# Designing a minibinder against a MobA-like protein

The target was a bacterial MobA-like NTP transferase domain-containing protein.

Target sequence: MRVVAVVLAAGASRRLGRPKQDVLYEGETLLARATRIAHEVADEVIVVDRAANPNADEGMASSIRAGVERAGNDVRILFLLCDQPRITADHLRALIAIDAPIAATGYAGIAGVPAIFAPRFIPELLALRGDRGARSIMERHRGEVRVVMFEDAAFDIDEPQNA

Starting binder: MLKKIKFFVLVIDYGDGDTLELIFPSLKSLLKYVKKNPELKYSIYEEEVYYDEKTNYPSKGIKRKKIL

Here is the predicted structure of the unmutated complex.
Amino acid sequence: MRVVAVVLAAGASRRLGRPKQDVLYEGETLLARATRIAHEVADEVIVVDRAANPNADEGMASSIRAGVERAGNDVRILFLLCDQPRITADHLRALIAIDAPIAATGYAGIAGVPAIFAPRFIPELLALRGDRGARSIMERHRGEVRVVMFEDAAFDIDEPQNA
Amino acid sequence: MLKKIKFFVLVIDYGDGDTLELIFPSLKSLLKYVKKNPELKYSIYEEEVYYDEKTNYPSKGIKRKKIL
Repeated sequence: MRVVAVVLAAGASRRLGRPKQDVLYEGETLLARATRIAHEVADEVIVVDRAANPNADEGMASSIRAGVERAGNDVRILFLLCDQPRITADHLRALIAIDAPIAATGYAGIAGVPAIFAPRFIPELLALRGDRGARSIMERHRGEVRVVMFEDAAFDIDEPQNA
Repeated sequence: MLKKIKFFVLVIDYGDGDTLELIFPSLKSLLKYVKKNPELKYSIYEEEVYYDEKTNYPSKGIKRKKIL
């Protein structure tokens, strides 16, 4: 089944006054890194930045909707954030390889993004509103979620304890 | 070419048919998790998944083998 990656990149940097996607990690911008890794594993990559979603300030749900609308139907949708620079292509391949309706990343006591959704969840993803993200769907469908543990997903370059 | 991915699966039994599966890339990381949570009732499995490197899609079938 075709996999479409949605890179959620419409957030604004709140700390440095510069776009978070321009921050470097190991010689790459965060956006370039996330996009390259997504291209290693997915059939198509959709970057949802502020140009692709001018309504990004409404909350995370609007960016998810923008990406899902472009992904189309009958696809598995893999969500990535650009602010998780330690995510690897091997971890994303593990999520894709799991035979489950939802495969999610386990870190810091939660199950979250990166996560891949079967096409049957597209209507629920399109129904998200406000600051609700993909985790709310995972919580509603807890029995259909398999969690792949990857603690390095918790690394956030802008977290005070990582600065 | 088909490539084999091996996972280690912790199946946690909360009773009354309530279970949770956590997937680990290595047995070492799984055992570290269990050591931190000594009261868990669990089983450990090894799963093998085959996928085509060109498409990054799994082939049919997951092979699961209980190891603890």

Every structure here, and every gain, loss or tie in binding, was computed rather than measured.

## The first strand, helix and loop

The first variant, I to L at position 5 with Y to E at position 33, was expected to leave the complex about as stable as before. Binder I5 had only grazed target R93 and A97, and leucine still grazed A97. Binder Y33 had rested against target M149, whereas glutamate found no lasting partner, so that contact seemed dispensable. The starting design remained the running best.

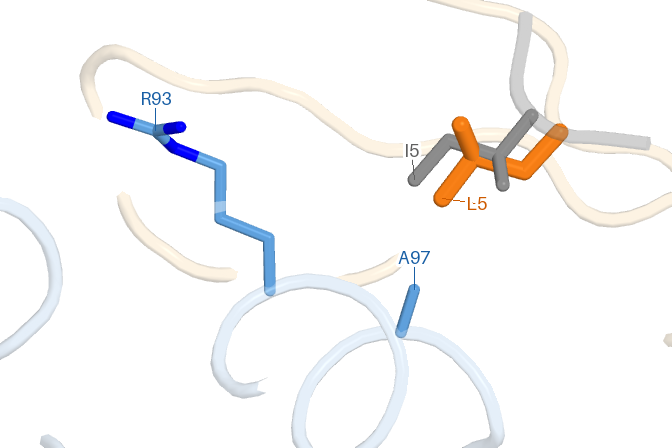
I to L at position 5 near target R93 and A97, with the old side chain gray, the new one orange and target residues blue. These views use one predicted model apiece and draw its polar contacts as dashes; the text follows the consensus of the predictions, so the two can differ.

The binder was next altered by L to E at position 22 and P to N at position 58, and its predicted grip loosened. L22 had lain against target V147 and M149, and P58 against target A97. The variant could not be placed reliably, but polar groups plausibly suited these nonpolar contacts poorly.

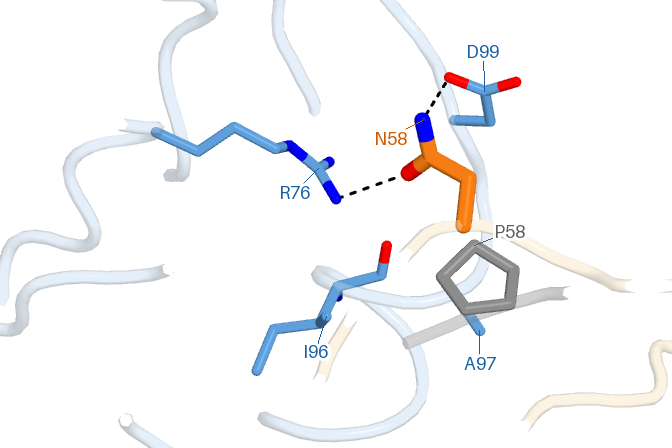
P to N at position 58, with target R76, I96, A97 and D99.

I'd call E to R at position 21 with N to E at position 56 a predicted loss. Binder E21 had formed a salt bridge with target R146, and N56 a hydrogen bond to the backbone of target V41. No dependable pose emerged. Arginine might have repelled R146, and glutamate cannot donate a hydrogen bond as asparagine does, so either mutation could have been responsible.

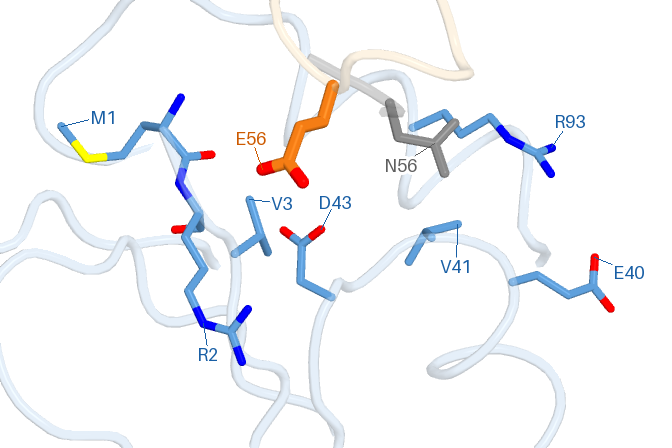
N to E at position 56, with target M1, R2, V3, E40, V41, D43 and R93.

## The paired strands and their neighbors

L to M at position 22 was expected to make little difference to binding. Methionine kept leucine's contact with target M149 but not V147. Binder I23 also lost its packing against V147, while binder D18 gained a salt bridge to target R142 and E21 settled against target R146. Another hydrophobic side chain apparently served as well.

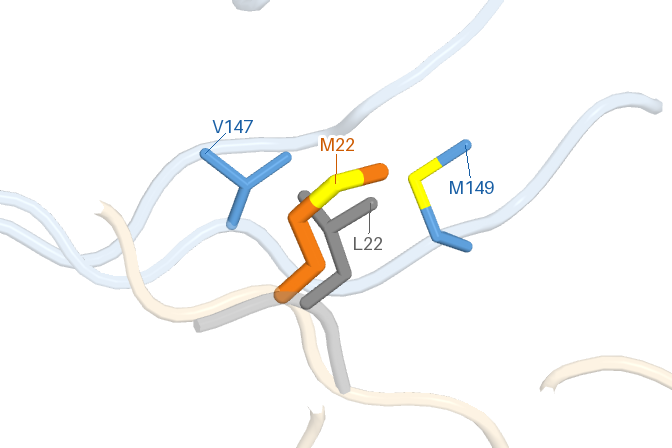
L to M at position 22, with target V147 and M149.

With L to Q at position 22 and I to N at position 23, the modelled grip weakened. Binder I23 had touched target I98, R146, V147 and V148, while its backbone hydrogen-bonded to V147 and M149, pairing a binder strand with a target strand. The variant's position was uncertain. Two amides probably covered this largely hydrophobic surface poorly, and asparagine also tends to disfavor strands.

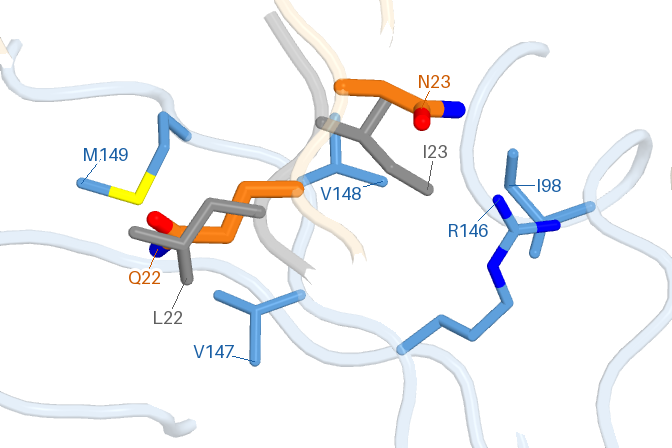
I to N at position 23 and L to Q at position 22, laid onto the earlier design's pose, with target I98, R146, V147, V148 and M149.

I'd rate F to M at position 7 as neutral in the predictions. Both side chains nestled against target A94 and I98, suggesting that this spot needed no aromatic ring.

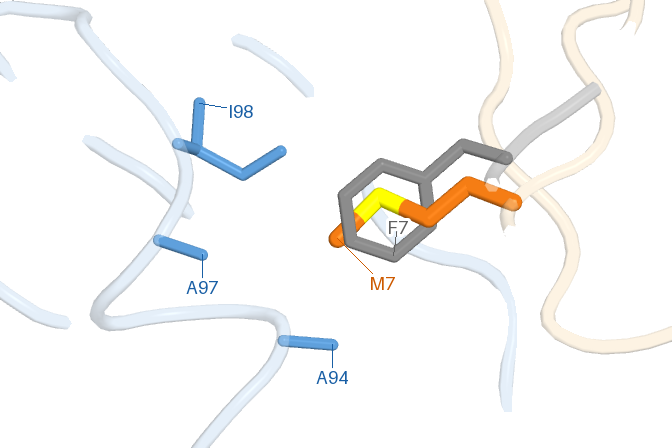
F to M at position 7, with target A94, A97 and I98.

E to Y at position 21 with F to L at position 24 was expected to weaken the complex. Tyrosine could not reproduce the salt bridge to target R146, and leucine offered less surface than the ring that had met target M149. With no trustworthy pose and both mutations made together, the cause stayed open.

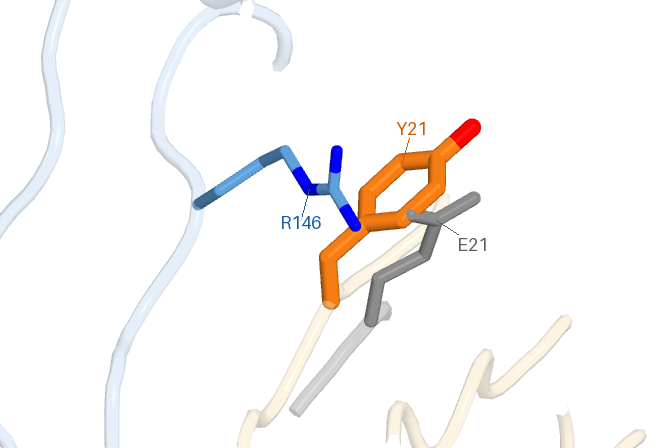
E to Y at position 21, beside target R146.

The binder then received V to W at position 9 and I to Y at position 23, and its computed hold slackened. Binder V9 had only brushed target R146, whereas I23 sat at the center of the strand pairing. No clear binding arrangement was found; one or both large rings may have crowded the site.

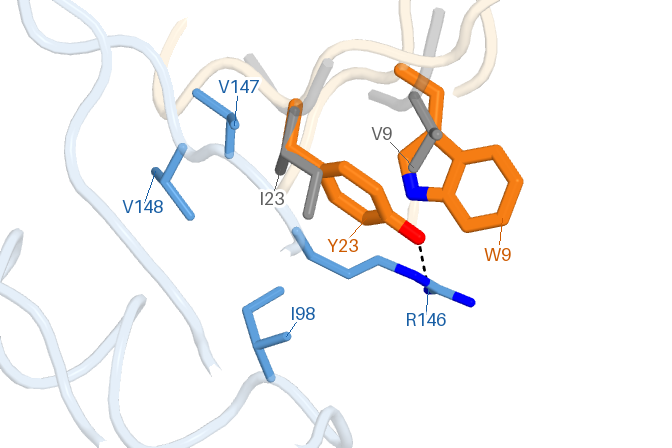
I to Y at position 23 and V to W at position 9, with target I98, R146, V147 and V148.

I'd call L to A at position 22 with I to Y at position 23 a predicted tie. Y23 preserved isoleucine's packing partners and backbone hydrogen bonds, while A22 reached target M149 but not V147. Binder P58 gained contact with target D99, and E47 lost its salt bridge to target R146. Tyrosine could therefore fit, which cast suspicion on W9 in the previous variant, although the smaller residue at 22 might have helped here.

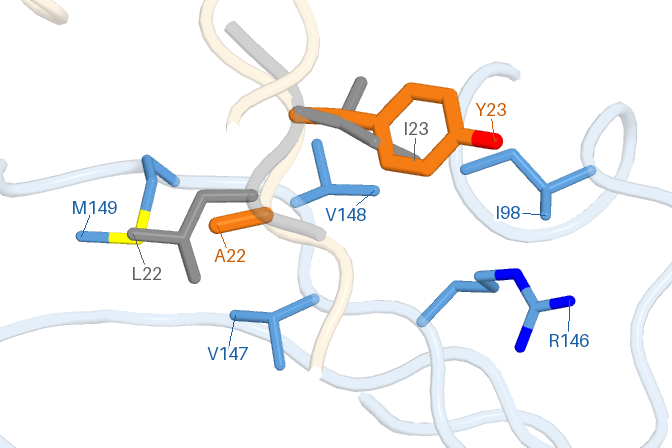
I to Y at position 23 and L to A at position 22, with target I98, R146, V147, V148 and M149.

## The third strand and adjoining loop

Y to W at position 51 was expected to leave binding much the same. Tryptophan kept the contact with target R93 and added I96. However, binder F7, I23 and V49 lost packing against target A94, V147 and A97, respectively, perhaps canceling any benefit.

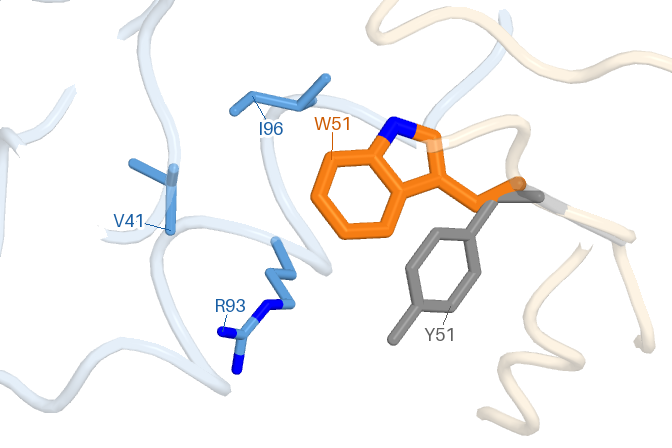
Y to W at position 51, with target V41, R93 and I96.

After Y to K at position 33 and E to S at position 47, the predicted grip was looser, with no reliable pose. The mutations removed the ring beside target M149 and a salt bridge to target R146. Each contact had been lost before without a net penalty, so the combined loss, or the more positive charge, may have mattered. The starting design was still the running best.

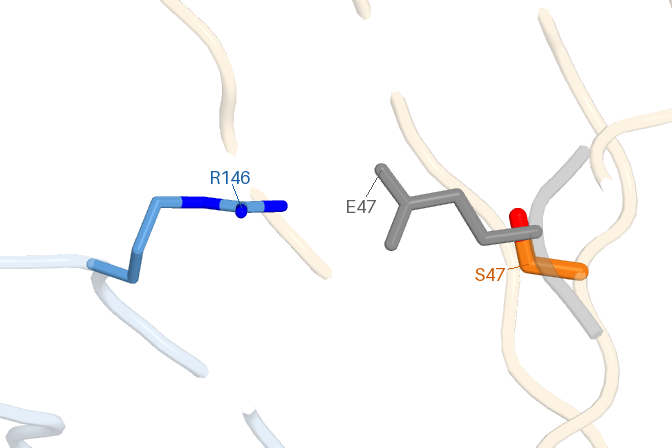
E to S at position 47, beside target R146.

I'd count V to L at position 49 with Y to R at position 57 as a predicted gain. Leucine, like valine, met target A97. R57 retained tyrosine's hydrogen bond to the backbone of target M1, traded packing on M1 for V3 and I96, and formed a salt bridge with target D43. Arginine's long stem and charged tip suited such a mixed site, though its contribution was not isolated.

Elsewhere, binder D18 and L20 engaged target R142, while F7 slipped from target A94 and I23 from target V147. Both mutations were carried forward in the new running best.

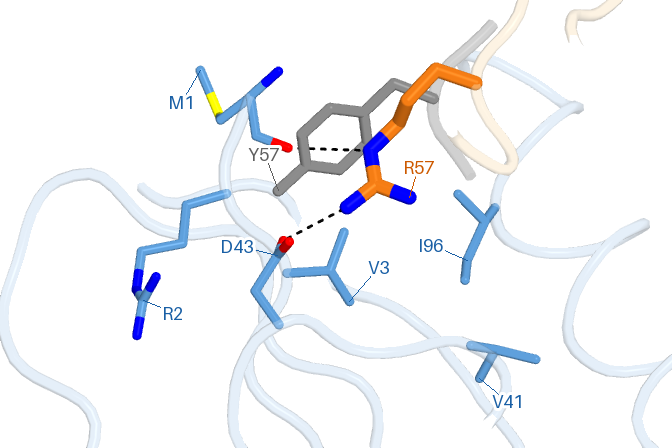
Y to R at position 57, with target M1, R2, V3, V41, D43 and I96.

## Along the second strand

L to D at position 20 with L to A at position 22 was expected to weaken the complex greatly, and no convincing pose was found. L20 had leaned on target R142, and L22 on target V147 and M149. Since A22 had been tolerated in another setting, aspartate was the likelier cause. Being near an arginine apparently did not make an acid a good substitute for leucine.

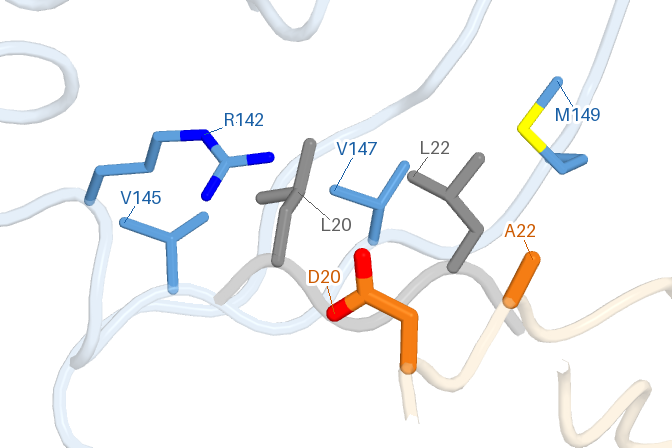
L to A at position 22 and L to D at position 20, with target R142, V145, V147 and M149.

The binder was altered by F to H at position 24 alone, and its predicted grip loosened sharply. Phenylalanine had pressed against target M149, but the histidine variant could not be positioned with confidence. A smaller, polar ring was probably a poor partner for methionine.

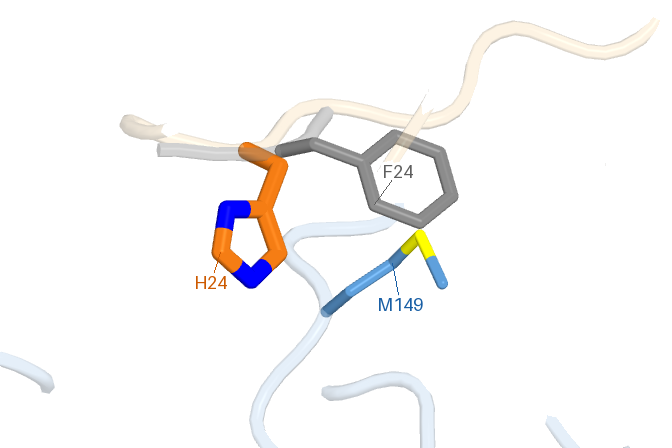
F to H at position 24, beside target M149.

## Around target A97 and the strand pairing

I'd call P to R at position 58 a winner for predicted binding. Arginine kept proline's contact with target A97 and also lay along target D99, forming a salt bridge with it. As the only mutation, it could take the credit, most likely through that charge pairing. R58 joined the running best.

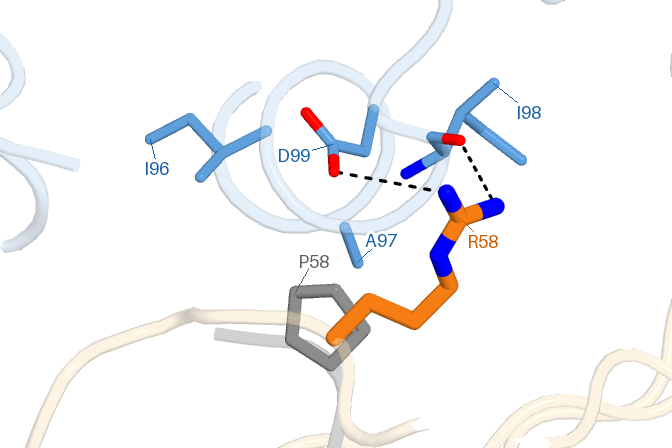
P to R at position 58, with target I96, A97, I98 and D99.

V to A at position 9 was expected to weaken binding. Either residue only skimmed target R146, so direct contact did not explain the result. Binder I23 gained target V147 but lost I98, hinting that valine helped support the neighboring strand.

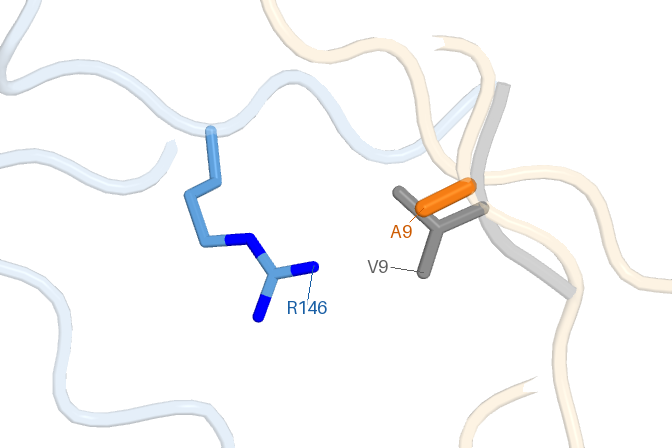
V to A at position 9, near target R146.

With F to Y at position 24 and L to P at position 49, the computed hold fell steeply and the pose became uncertain. In the running best, F24 touched target M149, and L49 touched target A97 and I98. Tyrosine added a hydroxyl at a nonpolar contact, while proline, lacking a backbone NH, could have disrupted its strand. Either might have sufficed.

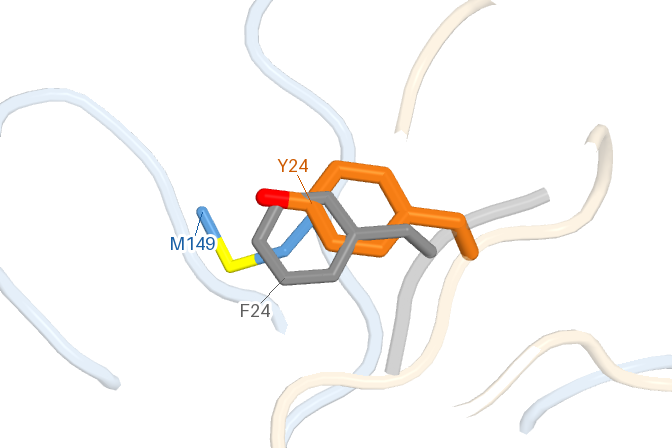
F to Y at position 24, beside target M149.

I'd judge Y to V at position 51 with I to T at position 62 a predicted improvement. Y51 had by then been resting on target A97, which valine only grazed. I62 had no persistent target contact, and threonine just brushed target D99. Neither explained the gain directly, but binder R57 picked up a hydrogen bond to the backbone of target V41 and packing against I96, so smaller neighbors may have let the loop settle. Both mutations were kept.

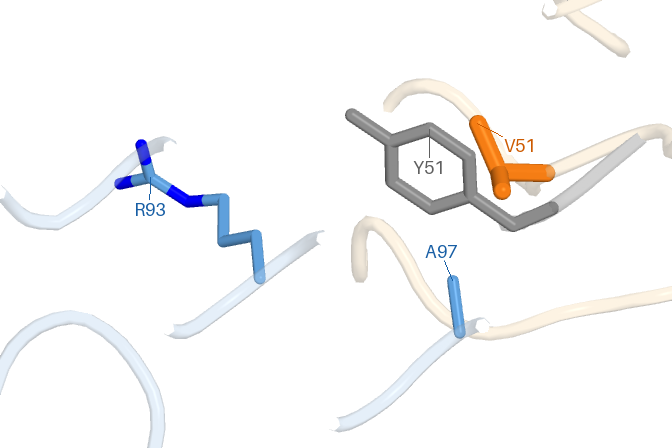
Y to V at position 51, with target R93 and A97.

## The whole interface

That last variant was the best overall, carrying L49, V51, R57, R58 and T62. It was predicted to bind far better than the starting design, with a confidently modelled interface.

Final binder: MLKKIKFFVLVIDYGDGDTLELIFPSLKSLLKYVKKNPELKYSIYEEELYVDEKTNRRSKGTKRKKIL

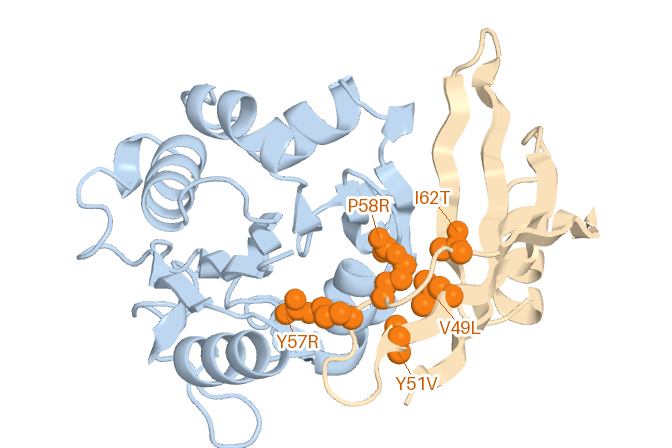
The final complex, with the target pale blue, the binder pale orange and side chains that differ from the start as orange spheres.

The predictions favored a binder strand whose backbone at 21 and 23 paired with target V147 and M149, with mostly hydrophobic side chains along it. These included leucine at 20 against target R142, a nonpolar residue at 22, isoleucine or possibly tyrosine at 23, and especially phenylalanine at 24 against target M149. Nonpolar residues at binder 7 and 49 covered target I98 and A97, and valine was preferred at 9.

Around this core, the predictions favored complementary charges: binder D18 facing target R142, E21 and E47 facing target R146, R57 facing target D43 and, best supported, R58 facing target D99. Smaller residues at 51 and 62 were favored as a pair. The clearest mutations to avoid were histidine at 24 and alanine at 9. Evidence from paired mutations also argued against acids or amides at 20, 22 and 23, loss of the acid at 21, tryptophan at 9 and proline at 49.